Designing a minibinder against a putative pantothenate kinase

The target is a putative pantothenate kinase from Peptoniphilus, or possibly one domain of it. Its binding site combines helices and loops, with many aromatic side chains among charged ones.

Target sequence: MNIKSQEEILNIIKNIEKRPIIIGVTGRVSIGKSTFAGELHDLLKENGYSSNILSTDHFLYSNRDLESKKIEDPRGFPKSYDSDKFKDALLNIKNNKNVEHPVYSHTTYDILDEVQTYTVCDINIVEGVNIFYNNRDEVSFQDFYDLVFFLDTDKENTWNWYLKRVHFHIDECHDEDNFFYPFKSMSDEDIERESKKYWDGINDLNDVKFIEPTKSLSDYVVNFDSNHEIISIEKVKK

The starting binder has 69 residues: MKLRKQLIKLYKIYKFQYPEFFKNAGLDISISKDNTKMVKQLIKDPSSLSKEEVNELLRPFVLFALAQQ

Predicted complex (target, then binder):
Amino acid sequence: MNIKSQEEILNIIKNIEKRPIIIGVTGRVSIGKSTFAGELHDLLKENGYSSNILSTDHFLYSNRDLESKKIEDPRGFPKSYDSDKFKDALLNIKNNKNVEHPVYSHTTYDILDEVQTYTVCDINIVEGVNIFYNNRDEVSFQDFYDLVFFLDTDKENTWNWYLKRVHFHIDECHDEDNFFYPFKSMSDEDIERESKKYWDGINDLNDVKFIEPTKSLSDYVVNFDSNHEIISIEKVKK
Amino acid sequence: MKLRKQLIKLYKIYKFQYPEFFKNAGLDISISKDNTKMVKQLIKDPSSLSKEEVNELLRPFVLFALAQQ
């Protein structure tokens, strides 16, 4: 995070004196919400603030719950989240109470049989693609947030970063037991064409239907260039 | 052999979503009720599908999984 962006962000946060506060960090898939939340946390710590980060990924339904509830939506769409548990977490933080929450694994793509404790701080960063919606596709949680940053970029940037990740996995595949082995015989053109079907049908659909509309519910838009560098922080006109 | 095991694992993870999600998302992929039957047959008899048939079935599941990260 460049120095000008750091100074702008600190100035915005300094103007909020109540405690505890909840800062929302949301934005498009693959834009680096987790990275921005981590940099924000480090910036706050370096400037004498107490902060912690809670990912909304931990509030996804388990694979078993999705199956038993017959939820058709993929992970990241509002219906895939246990919004009652997420609401309880936000209420606890607002009341200066720690949160017991499930743990989502990006290795197993499921909720683990373990519980972690989120320790409430003066400044609580909540990050994810879905920080606003209940599990009925309705905006329900806006009033919990004292400040919201919406991370944005040109859609072509997020598609290009996603496609690079697909190629990275294929390039890292060295044996027939790897999930990506079936792709090693495909041309780059075929890989791109097949990947685009899933990007358009899942990621871009989620962006258009649910994520982009939440920009107007946010307080600031943080704009990134094609190199993942912040180029502006703009207050949302309401 | 091991790709067959991977396909069965991914099918078990996404079986409840795969046909209905792709219909609802407007995705036109080759996986259908017949492909679901083929995966179920694969579970009963691992030799029932060729290597290329397994690869063709596996690719959509892998891409579907990646798009949810």

All structures and outcomes here come from a computer model judging predicted interfaces, not from measurement. Substitutions are always in the binder, and each mutant is compared with the parent sequence, the best design so far, which changes only where stated.

Q: What does p.Val62Ile/p.Ala67Leu do?

A: It ranks worse. Both third-helix side chains grow: Ile62 adds target Pro182, and Leu67 reaches target Tyr162 and Trp199. However, the backbone hydrogen bond from position 67 to target Asn203 disappears, so the extra bulk may unseat the helix.

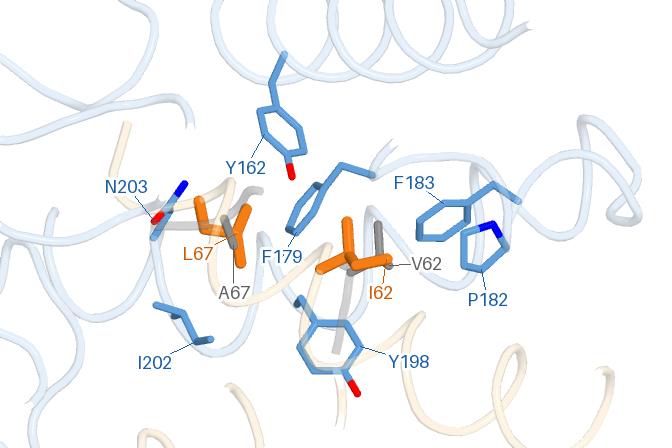
Substitutions p.Val62Ile/p.Ala67Leu, with old side chains gray, new ones orange, and target residues including Phe179, Tyr198 and Asn203 blue. Dashes in these pictures mark polar contacts in a single prediction; the text goes by what most predictions agree on, which may be fewer bonds.

Q: How does p.Leu3Thr/p.Phe21Tyr fare?

A: It is predicted to be very harmful. In the parent's first helix, Leu3 touches target Glu176, and Phe21 lies against target Pro74, Gly201 and Ile202. A hydroxyl may suit that nonpolar patch poorly, but the mutant has no reliable modelled position to inspect.

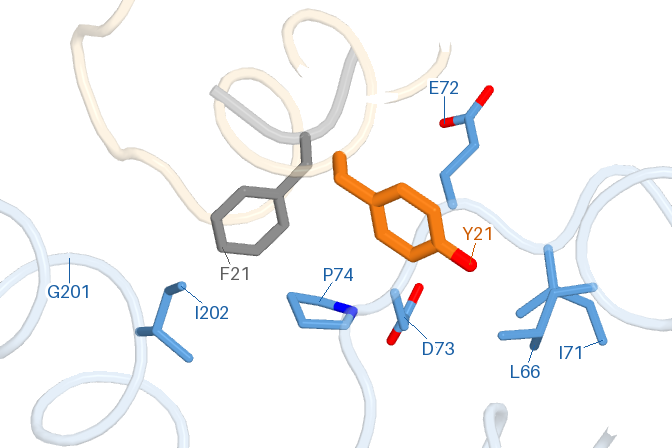
Substitution p.Phe21Tyr with target Pro74, Gly201 and Ile202.

Q: What about p.Phe22Tyr/p.Asp28Leu?

A: This mutant ranks far worse. Binder Phe22 originally meets target Tyr198, while Asp28, in a binder loop, has no consistent partner. The new complex is too uncertain to interpret, and the old contacts do not explain the drop.

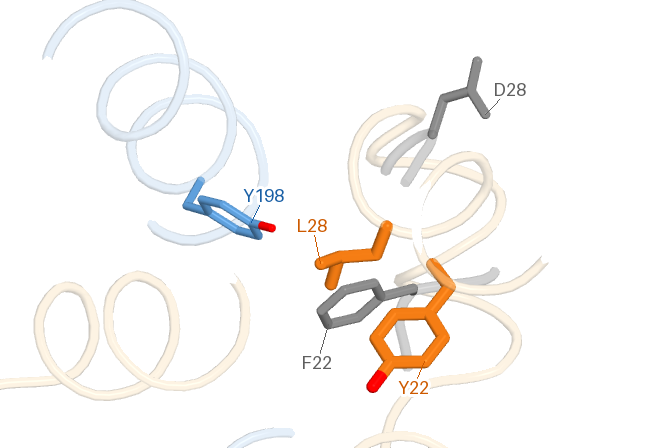
Substitutions p.Phe22Tyr/p.Asp28Leu with target Tyr198.

Q: What follows from p.Phe16Gln/p.Asn55Trp?

A: The pair is predicted to be severely damaging. It removes a ring resting on target Glu67 and puts a large one beside target Pro182. Lost packing or crowding could be responsible, though the binder cannot be placed with confidence.

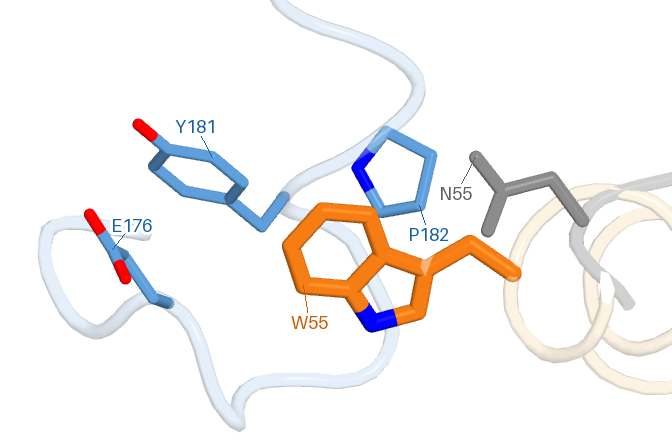
Substitution p.Asn55Trp with target Glu176, Tyr181 and Pro182.

Q: What does p.Tyr14Phe/p.Val62Thr do?

A: It ranks better and becomes the parent sequence. Tyr14 only grazes target Arg75 and Tyr109, whereas Phe14 settles against them. Thr62, similar in shape to valine, keeps target Phe179, Phe180 and Phe183 and adds a hydrogen bond to the Phe179 backbone. Either substitution could supply the gain.

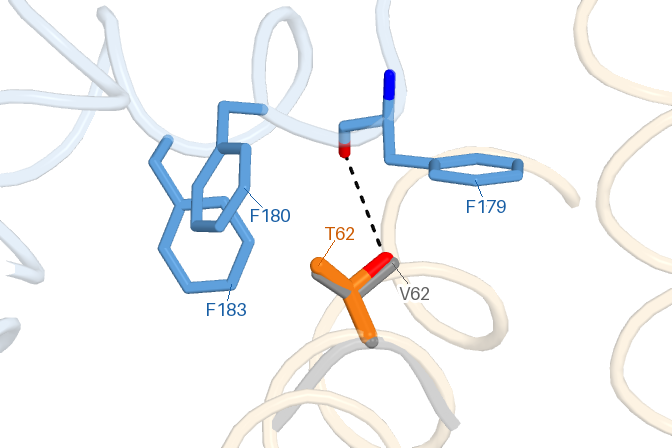
Substitution p.Val62Thr with target Phe179, Phe180 and Phe183.

Q: How does p.Gln17Met/p.Leu58Tyr compare?

A: It ranks far worse. Gln17 hydrogen-bonds to the backbone of target Ile71 and touches target Glu72; methionine, lacking the amide, keeps neither contact. Tyr58 retains target Pro182 and adds target Phe179, apparently without compensating.

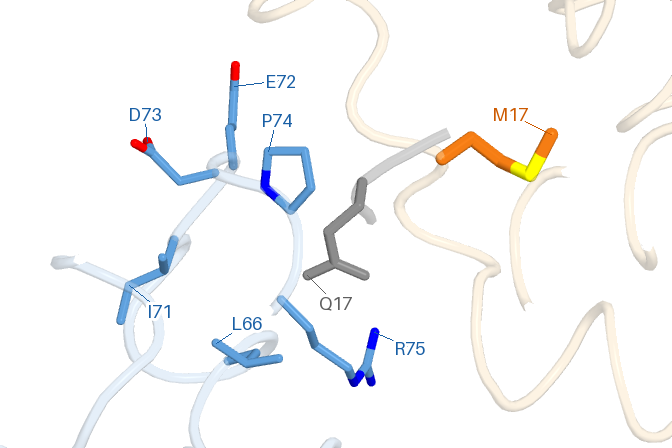
Substitution p.Gln17Met with target Ile71, Glu72 and Arg75.

Q: What about p.Gln6Asn/p.Leu66Phe?

A: The pair is predicted to be advantageous, and both substitutions carry forward. The shorter Asn6 still touches target Phe179 and forms hydrogen bonds to the backbone of target Glu176 and Asp177. Phe66 keeps leucine's contacts with target Tyr162, Val166 and Phe180 and adds target Arg165 and His169, suggesting a better-filled pocket.

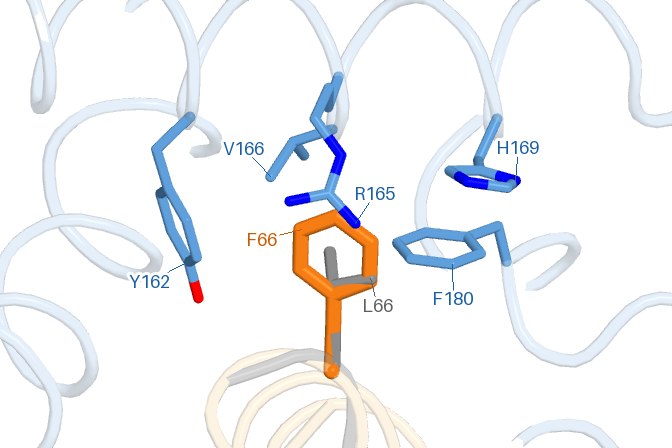
Substitution p.Leu66Phe with target Tyr162, Arg165, His169 and Phe180.

Q: What follows from p.Lys51Asn/p.Phe66Tyr?

A: It is predicted to be harmless, ranking about level, and the parent sequence stays. Asn51 gives up a salt bridge to target Glu176 and contact with target Tyr181, which suggests both are dispensable. Tyr66 keeps the same neighbours except target Arg165.

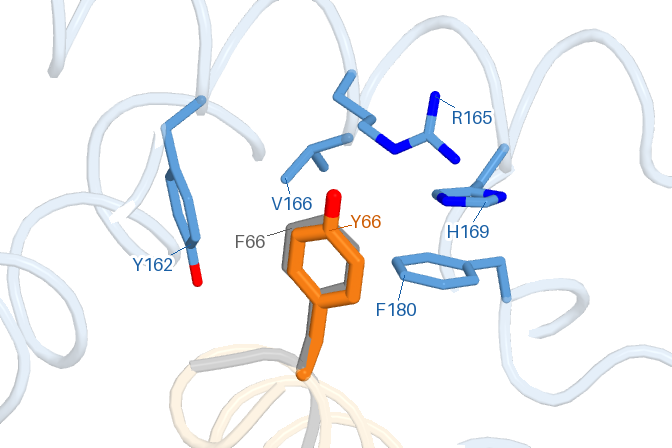
Substitution p.Phe66Tyr with target Tyr162, Arg165, His169 and Phe180.

Q: How does p.Arg59Glu/p.Gln69Ile fare?

A: It is predicted to be very harmful. Arg59 lies along target Pro182, Phe183 and Met186, hydrogen-bonding to the Pro182 backbone and target Ser185. Glutamate reverses the charge and cannot donate such bonds, while isoleucine replaces a polar residue beside target His106. No dependable arrangement emerges, leaving the cause open.

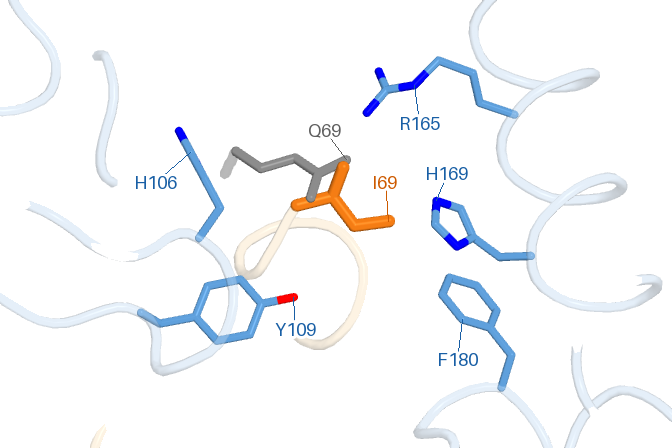
Substitution p.Gln69Ile, laid onto the parent's pose, with target His106 and Tyr109.

Q: What does p.Arg59Ile/p.Phe66Leu do?

A: It ranks worse. Ile59 preserves arginine's nonpolar contacts but loses its hydrogen bonds, and returning to Leu66 gives up target Arg165. Both losses may contribute.

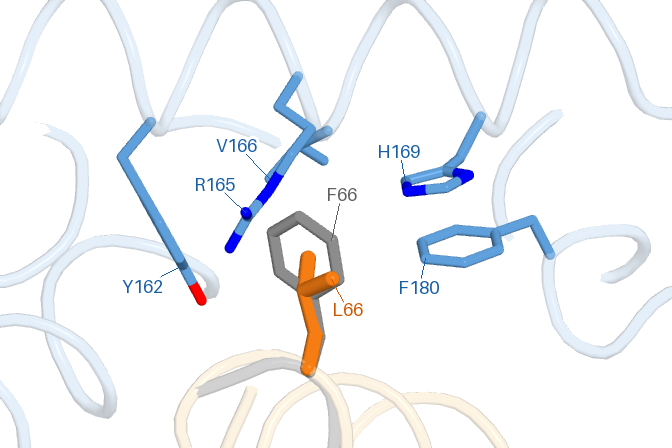
Substitution p.Phe66Leu with target Tyr162, Arg165 and Phe180.

Q: How does p.Asn6Glu/p.Arg59Ile compare?

A: This mutant is predicted to be damaging. Glu6 still touches target Phe179 but loses the bonds to the backbone of target Glu176 and Asp177, and brings negative charge near that acidic pair. Ile59 again packs without hydrogen bonding, suggesting that this target loop rewards hydrogen-bond donors.

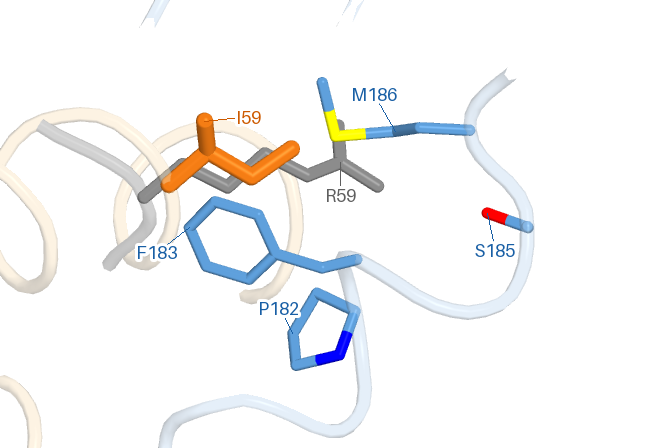
Substitution p.Arg59Ile with target Pro182, Phe183, Ser185 and Met186.

Q: What about p.Ile13Val/p.Leu63Val?

A: It ranks far worse. Position 13 trades target Tyr109 for target Asn63. Binder Val63 keeps target Phe183 and Tyr198 but no longer reaches target Glu194 and Ser195. Valine is shorter than either original residue and less suited to helices, and both properties may matter.

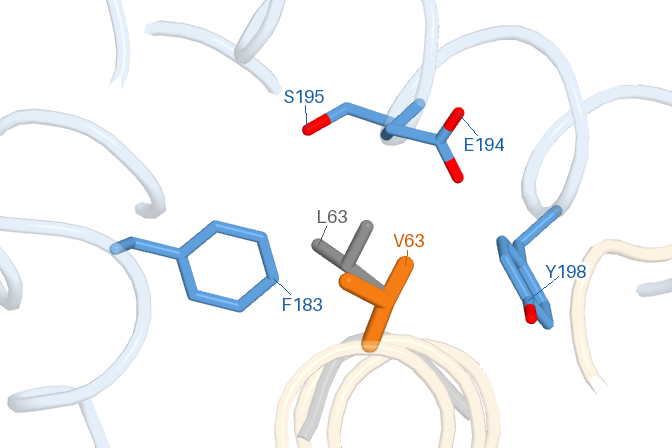
Substitution p.Leu63Val with target Phe183, Glu194, Ser195 and Tyr198.

Q: What follows from p.Phe14Met/p.Leu58Ile?

A: The pair is predicted to be severely damaging. Flexible Met14 only brushes target Tyr109, where the ring sits in the parent. Ile58 keeps target Pro182, but binder Lys2 and Leu3 lose packing against target Glu176, hinting that the first helix shifts.

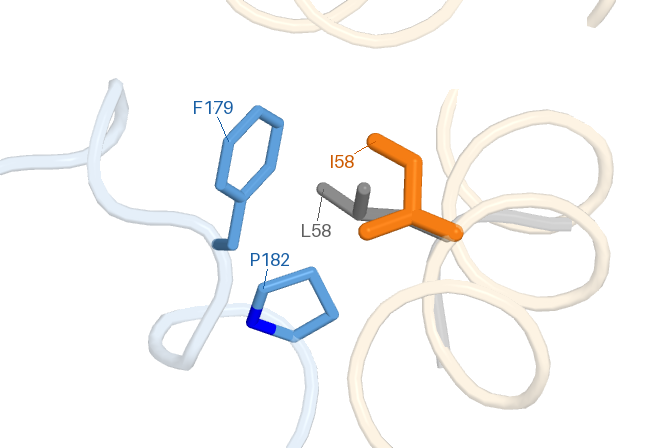
Substitution p.Leu58Ile with target Phe179 and Pro182.

Q: How does p.Lys51Gln/p.Leu63Phe fare?

A: It ranks worse. Gln51 loses the salt bridge to target Glu176, while Phe63 keeps leucine's partners and adds target Met186. Because losing that bridge is tolerated in the Asn51 mutant, the bulky ring is the likelier cause, despite its added contact.

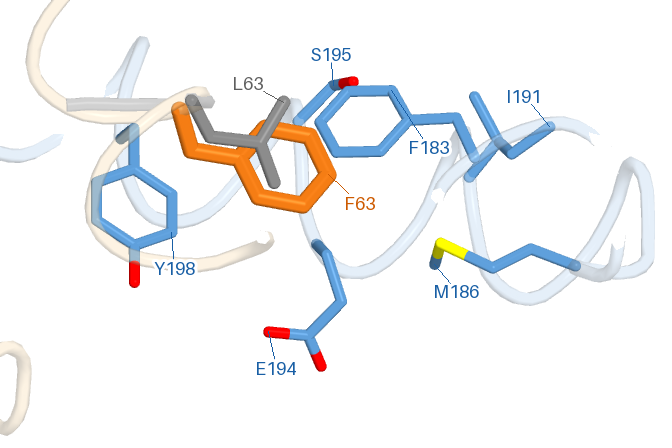
Substitution p.Leu63Phe with target Phe183, Met186 and Tyr198.

Q: What does p.Leu63Ala/p.Phe64Thr do?

A: It is predicted to be very harmful. Together, Leu63 and Phe64 cover target Phe183, Tyr198 and Ile202. Smaller replacements probably leave this hydrophobic surface exposed, although the model finds no trustworthy placement for the mutant.

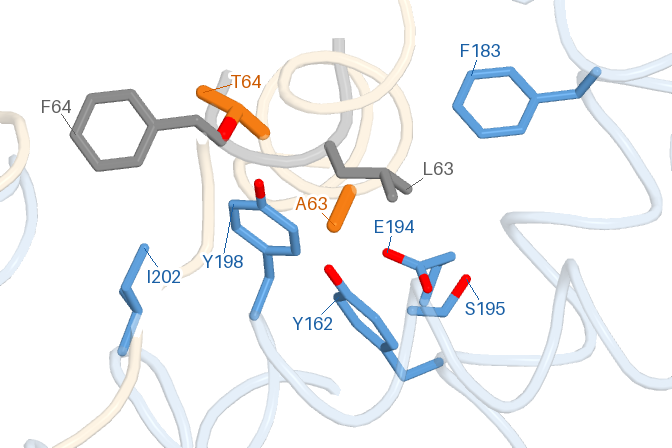
Substitutions p.Leu63Ala/p.Phe64Thr, laid onto the parent's pose, with target Phe183, Tyr198 and Ile202.

Q: How does p.Phe22Tyr/p.Pro60Asp compare?

A: It is predicted to be helpful and becomes the parent sequence. Pro60 scarcely meets target Tyr198, whereas Asp60 hydrogen-bonds to it through both backbone and side chain. It also forms a salt bridge with target Lys197, despite the like charge of target Glu194 nearby. Tyr22 leaves target Ile202 and makes only faint contacts, so Asp60 is the more plausible contributor, though no mutant isolates it.

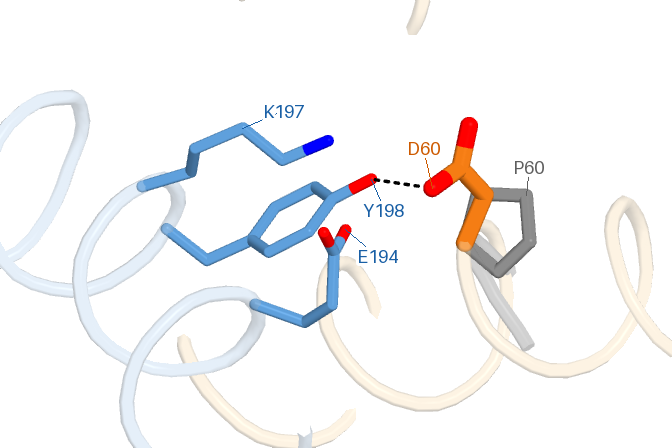
Substitution p.Pro60Asp with target Glu194, Lys197 and Tyr198.

Q: What about p.Gln17Tyr/p.Phe21His?

A: It ranks far worse. Tyr17 lies along target Glu72, Asp73 and Pro74 but loses glutamine's hydrogen bonds to target Ile71 and Arg75. The smaller, more polar His21 gives up target Tyr198, Gly201 and Ile202. Either loss could account for the result.

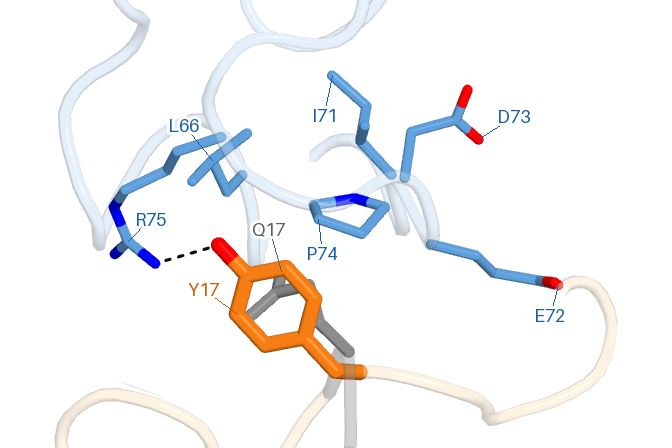
Substitution p.Gln17Tyr with target Ile71, Glu72, Asp73, Pro74 and Arg75.

The best design carries p.Gln6Asn/p.Tyr14Phe/p.Phe22Tyr/p.Pro60Asp/p.Val62Thr/p.Leu66Phe. It ranks far better than the start, and its interface is confidently predicted.

Final sequence: MKLRKNLIKLYKIFKFQYPEFYKNAGLDISISKDNTKMVKQLIKDPSSLSKEEVNELLRDFTLFAFAQQ

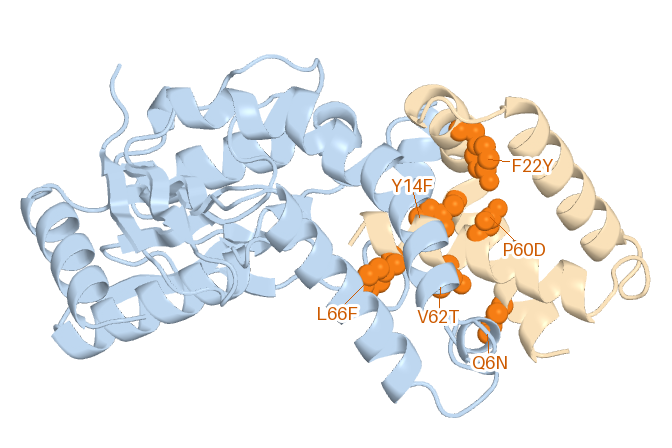
The whole final complex, with the target pale blue, the binder pale orange, and side chains that differ from the start as orange spheres.

The predictions favor a third helix with closely fitted hydrophobic side chains: Leu63 and Phe64 over target Phe183, Tyr198 and Ile202, an aromatic ring at 66 beside target Tyr162 and Phe180, and a small Ala67. In the first helix, they favor phenylalanine at 14, against target Tyr109, and at 21, against target Ile202.

Around this core, they favor polar side chains that bond to the backbone of target loops, namely Asn6, Gln17, Arg59 and Thr62, along with an acidic Asp60 near target Lys197. Since substitutions come in pairs, these preferences are inferences. The modelled results argue against resizing Leu63, making position 21 more polar, or trading hydrogen bonds for packing alone.